Student: The target is a CHAD domain-containing protein from Streptomyces, possibly just one domain of it: MRASQRDADTLTAFEPLRYGARHLLATAETKLAQLPQNTVQSRWVYQLGVLRDALDRLDELHERWLATQDALPTTARPGTADFDDPLAEHHAESWSYLDDWATHGKTLREINSAARKARSPLAPIPLPAPLRRTAARK

The starting design is a 64-residue minibinder: MRRSGLSEAEVRREIRIVAKIGRLIEDVTGDRDLAFELVKPVAKAIVDLSDEEIAEELEDVRDD

Computed backbone of the complex, before any changes:
């Protein structure tokens, strides 16, 4: 398989991962909104914004790639510069945004940990999980 | 690691990014199967890793 075909296949494979990352972000935003104010770090709102921006940029980049493919001449096939050069640029930029998201993603862990602790007022009184509601709420 | 059109260093970087995202998904959701199902198609597109090699990459970033 040519390197350009591998890059195109990778772009297609991003879709479920991108949706999973967006679901994770939405979950963290919901948990943050439900936390007691005294458990919230002020930087978290900004940091979620950074994560959201990275995902929004990925969405915009995907739309631009589709438009670029539609605009290419019929002679621009995998293995030609007219196809491979825009694909390589798109690939590099996509991974830059994914790297940013992954690097800053510990905010998601922090919010999740705070949400678990807020629900754990029951933990010092050993009343186990059956008294808790399923799944985290908004 | 299987060959691709990228250098070995670039492949390693991309795999580690995907593994970090998978770890975040697992850590936040508590659902390792979901994390694996989301990571696997991307990891296999980057380089033809086995399911066991992908699982190893997810474990390698656990302490990150």

Where do they meet?

Tutor: Mostly along target helices. The binder's first helix runs past the target's Trp95, Leu98, Trp101 and Arg109, while its second lies by the target's Ala13, Phe14 and Pro16. All structures and outcomes here are computed predictions about the interface, not measurements.

Student: What do the binder mutations R13Y, L24I and I46K do together?

Tutor: Predicted affinity falls sharply. The binder's Arg13 forms a salt bridge with the target's Asp99, its Leu24 rests against Trp101, and its Ile46 against Trp95. Losing a charge pair or putting lysine in a greasy contact could hurt, but the candidate has no reliable pose to check.

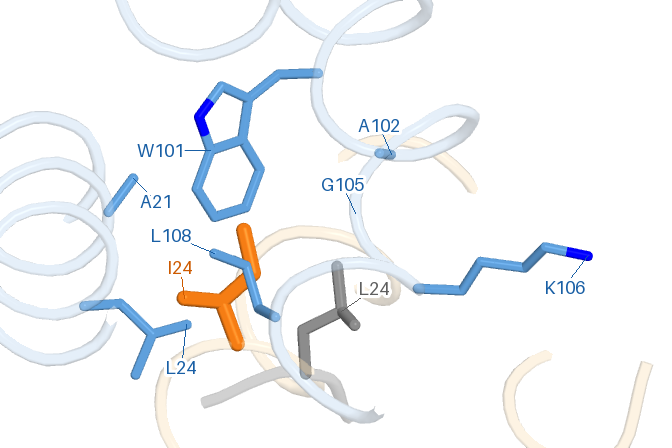
L24I near the target's Trp101 and Gly105, with the variant overlaid on the earlier pose (old side chain gray, new orange, target residues blue). Dashes in these pictures mark polar contacts in a single prediction; some don't hold up in repeat predictions, and the text doesn't count them.

Student: And E14D, R23H and V39A?

Tutor: That is a poorer predicted binder. The shorter Asp14 keeps the target's Trp95 but loses Glu14's salt bridge to Arg6 and hydrogen bond to His91. The binder's Leu6 also leaves Arg6, while positions 23 and 39 have little contact either way. No single mutation can be blamed.

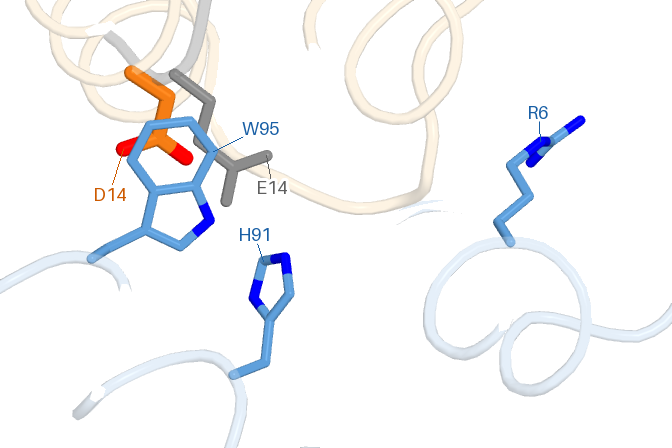
E14D with the target's Arg6, His91 and Trp95.

Student: What about M1R, V28E and P41R?

Tutor: They are predicted to destabilize the complex, and the pose shifts. The binder's Val28 sits against the target's Leu24, Leu108 and Asn112, but Glu28 keeps only Leu24. A charge may suit that leucine patch badly, though the other mutations could contribute.

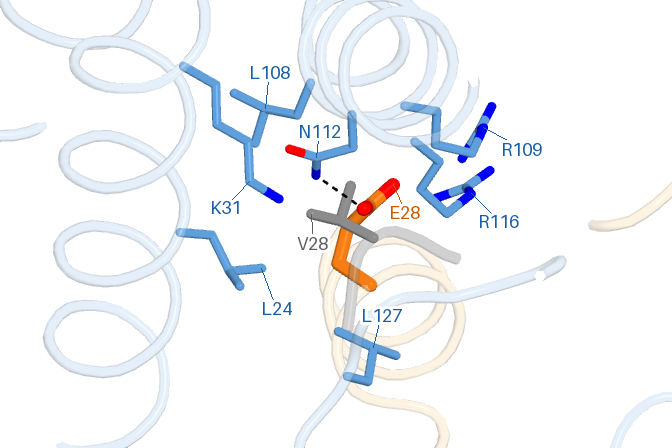
V28E with the target's Leu24, Leu108 and Asn112.

Student: How does I21K fare?

Tutor: It is far less likely to bind, by the model. The binder's Ile21 nestles among the target's Leu17, Leu98, Trp101 and Ala102. No dependable pose emerges for lysine, but burying its charge in that hydrophobic pocket is probably costly.

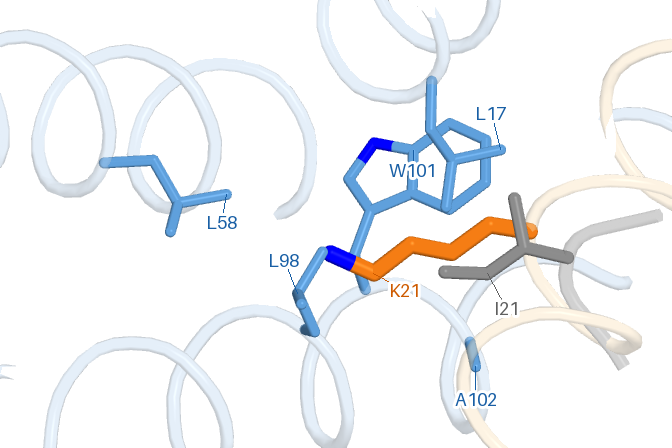
I21K overlaid on the earlier pose, near the target's Leu17, Leu98 and Trp101.

Student: Suppose we combine S4Q, I21V and L24M.

Tutor: The combination is predicted to be deleterious. Valine might underfill the binder's Ile21 pocket, and methionine is more flexible than the leucine facing the target's Trp101. With an uncertain pose and Ser4 changing too, these remain guesses.

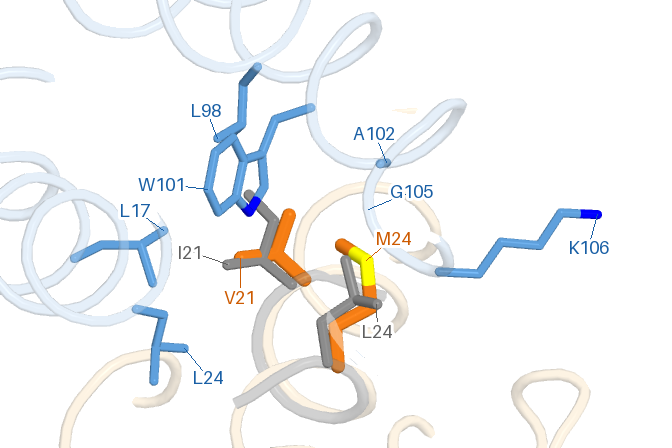
L24M and I21V with the target's Leu98, Trp101 and Ala102.

Student: What does L38I do?

Tutor: It is predicted to be neutral. The side chain trades the target's Pro16 for Leu17, one nonpolar neighbor for another. The binder's Glu14 loses its hydrogen bond to His91, and its Val42 leaves Phe14, without evident cost. The starting design remains the current lead.

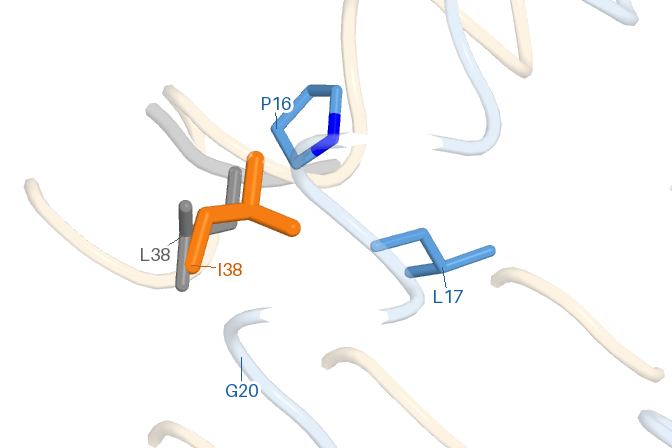
L38I with the target's Pro16, Leu17 and Gly20.

Student: And D27T, T29R and V42F?

Tutor: Predicted affinity falls. Threonine cannot form the salt bridge between the binder's Asp27 and the target's Arg109, and phenylalanine may crowd Val42's place beside the target's Ala13 and Phe14. The model cannot place this candidate reliably, so neither explanation is established.

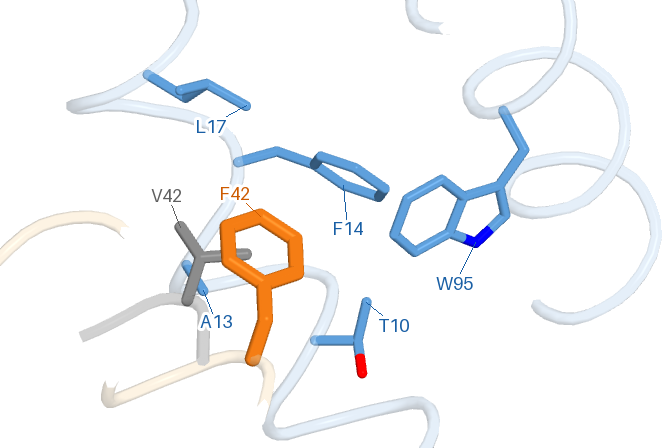
V42F with the target's Ala13, Phe14 and Trp95.

Student: What happens with E14R?

Tutor: It gives a better predicted binder and becomes the current lead. Arg14 keeps the target's Trp95 but gives up Glu14's bonds to Arg6 and His91, so those are dispensable. The pose shifts: the binder's Val28 gains Arg109 and its Pro41 gains Ala13, while its Leu6 leaves Arg6 and its Ile21 leaves Trp101. Arginine may lie well against the tryptophan ring, but the contacts don't settle the cause.

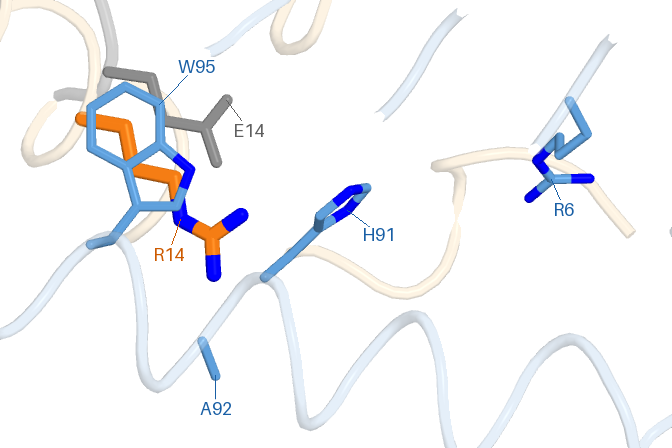
E14R with the target's Arg6, His91 and Trp95.

Student: Does M1F change anything on that lead?

Tutor: Predicted affinity holds about level, and the lead stays. The binder's first residue lies in a loop and makes no lasting target contact as either methionine or phenylalanine.

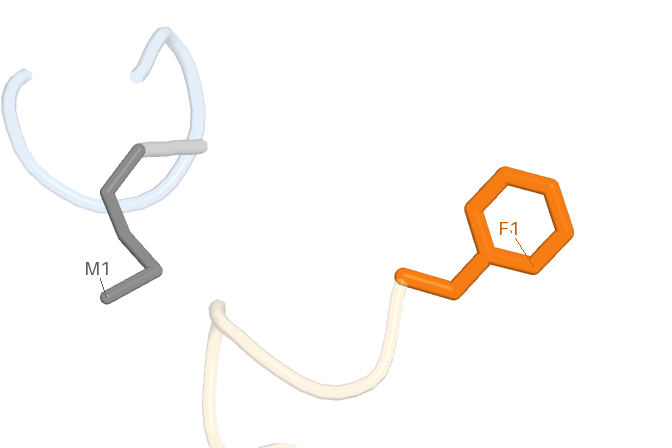
M1F, with the old binder overlaid on the new pose and no target residue near enough to draw.

Student: How about R14Y, P41I and I46F?

Tutor: They are predicted to destabilize the complex severely. The binder's Arg14 and Ile46 both touch the target's Trp95, and its Pro41 touches Ala13. Two new aromatic rings might crowd the tryptophan, but no trustworthy pose is available, and the mutations are not separated.

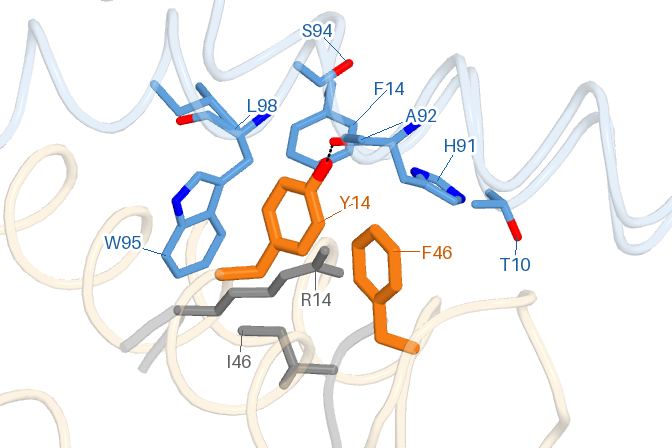
R14Y and I46F with the target's Phe14, His91 and Trp95.

Student: And I17L?

Tutor: That makes a much poorer predicted binder. Leucine meets the same target residues as isoleucine: Trp95, Leu98 and Asp99. Farther along the helix, however, the binder's Ile21 loses Ala102, its Leu24 loses Leu108, and its Val28 loses Arg109. Isoleucine's branching near the backbone may help seat the whole helix.

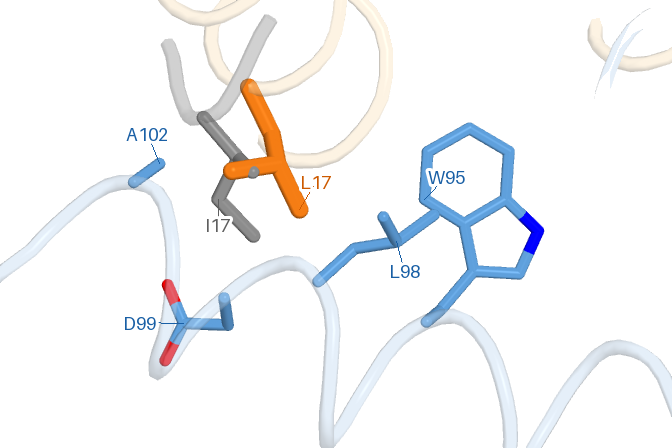
I17L with the target's Trp95, Leu98 and Asp99.

Student: What comes of L24A, P41L and V42A?

Tutor: The candidate is less likely to bind, by the model. The binder's Ala24 gives up the target's Trp101, Gly105, Leu108 and Arg109, while its Ala42 keeps Leu17 but loses Ala13, Phe14 and Trp95. Leu41 only grazes the target. The pose shifts and the binder's Ile21 regains Trp101, but the smaller side chains probably leave gaps.

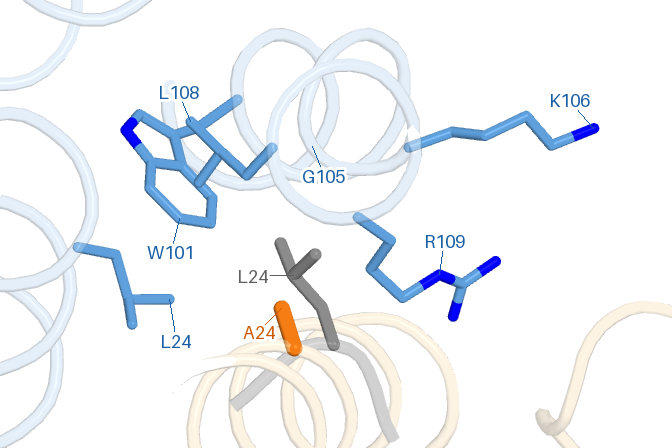
L24A with the target's Trp101, Gly105 and Arg109.

Student: What about A45M?

Tutor: Predicted affinity rises, and this becomes the current lead. In the binder's second helix, Ala45 just brushes the target's Ala13, whereas methionine reaches Thr10, Ala13 and Phe14. Its long, flexible side chain apparently covers nonpolar surface that alanine leaves open.

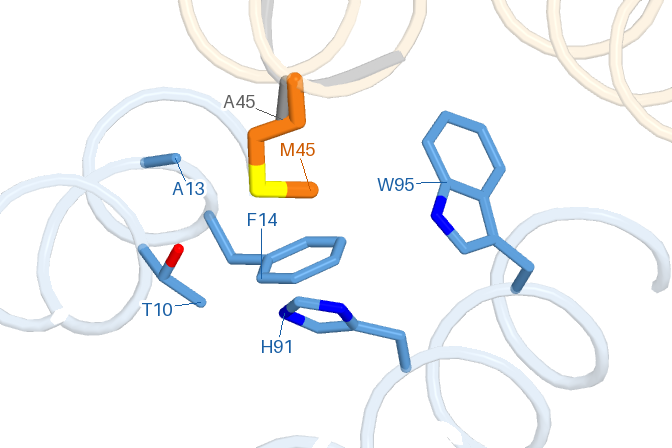
A45M with the target's Thr10, Ala13 and Phe14.

Student: And E37D?

Tutor: The predicted effect is neutral, so the lead is unchanged. Both side chains carry a negative charge and only skim the target's Pro16, so length seems to matter little here.

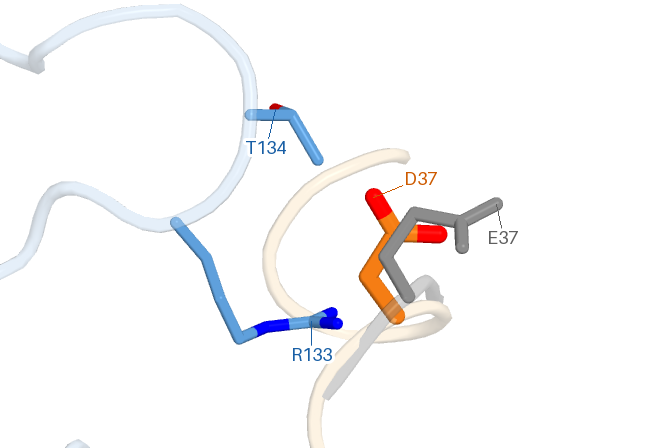
E37D with the target's Arg133 and Thr134.

Student: How does L24F compare?

Tutor: It is about as likely to bind, by the model, and is not carried forward. The binder's Phe24 keeps the target's Gly105 and Arg109 and adds Ala102 and Lys106. Its Ile17 also gains Ala102, and its Ile21 gains Trp101. The ring seems to fit, but more contact does not guarantee higher predicted affinity.

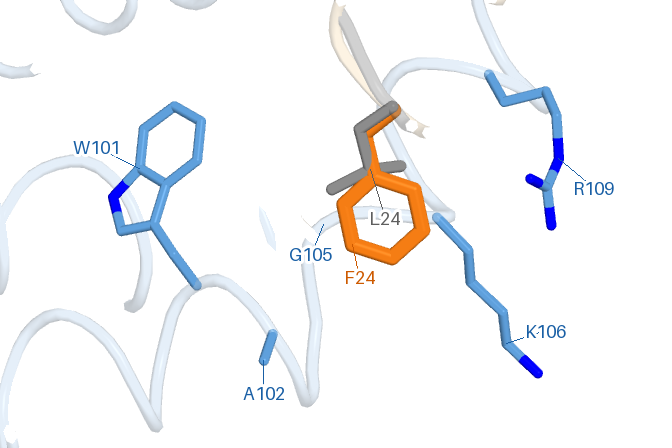
L24F with the target's Ala102, Gly105, Lys106 and Arg109.

Student: What do R23Q, V28L and L38M do?

Tutor: Together they are predicted to be beneficial, giving a new lead. Gln23 removes a positive charge close to the target's Arg109. Leu28 extends beyond Val28's contact with Leu108 to the target's Leu24, Arg109 and Asn112, and Met38 trades Pro16 for Leu17 and Gly20. The binder's Ile21 also gains Trp101, and its Val42 gains Leu17. Less repulsion and fuller packing may both help, but no mutation is isolated.

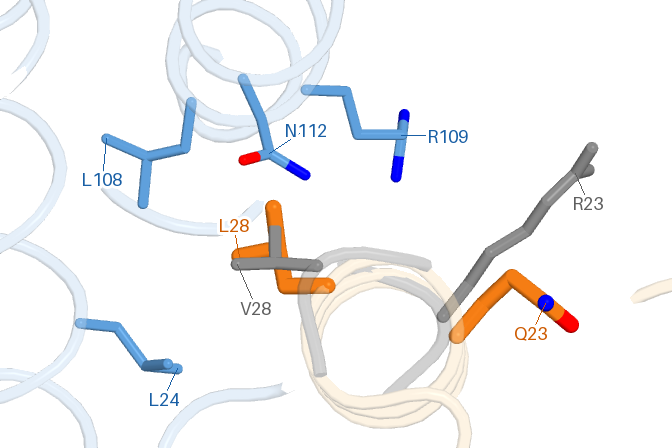
V28L and R23Q with the target's Leu24, Leu108, Arg109 and Asn112.

Student: Which design is best overall?

Tutor: That one, carrying E14R, R23Q, V28L, L38M and A45M. It is a far better predicted binder than the start, with a confidently modelled interface: MRRSGLSEAEVRRRIRIVAKIGQLIEDLTGDRDLAFEMVKPVAKMIVDLSDEEIAEELEDVRDD

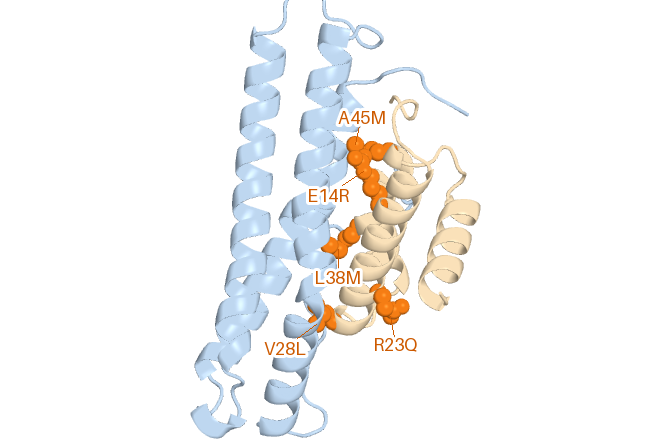
The final complex, with the target pale blue, the binder pale orange, and side chains that differ from the start as orange spheres.

Student: So what does this target want from a binder?

Tutor: The predictions favor a well-fitted hydrophobic face. On the binder's first helix, that means isoleucine at 17 and 21 against the target's Trp95, Leu98 and Trp101, leucine or phenylalanine at 24 over Gly105, and a nonpolar residue such as leucine at 28 beside Leu108. On the second, methionine at 45 covers the target's Ala13 and Phe14, while Met38, Val42 and Ile46 extend the face across Leu17 and Trp95.

Around that face, the predictions favor arginine over glutamate at binder position 14. The best design also pairs its Arg13 with the target's Asp99 and its Asp27 with Arg109, and has a neutral residue at 23, though none of these is tested alone.

The clearest things to avoid are lysine at binder position 21 and leucine at 17. With less certainty, the predictions also disfavor a charge at 28, alanine at 24 and 42, and added aromatic bulk around the target's Trp95.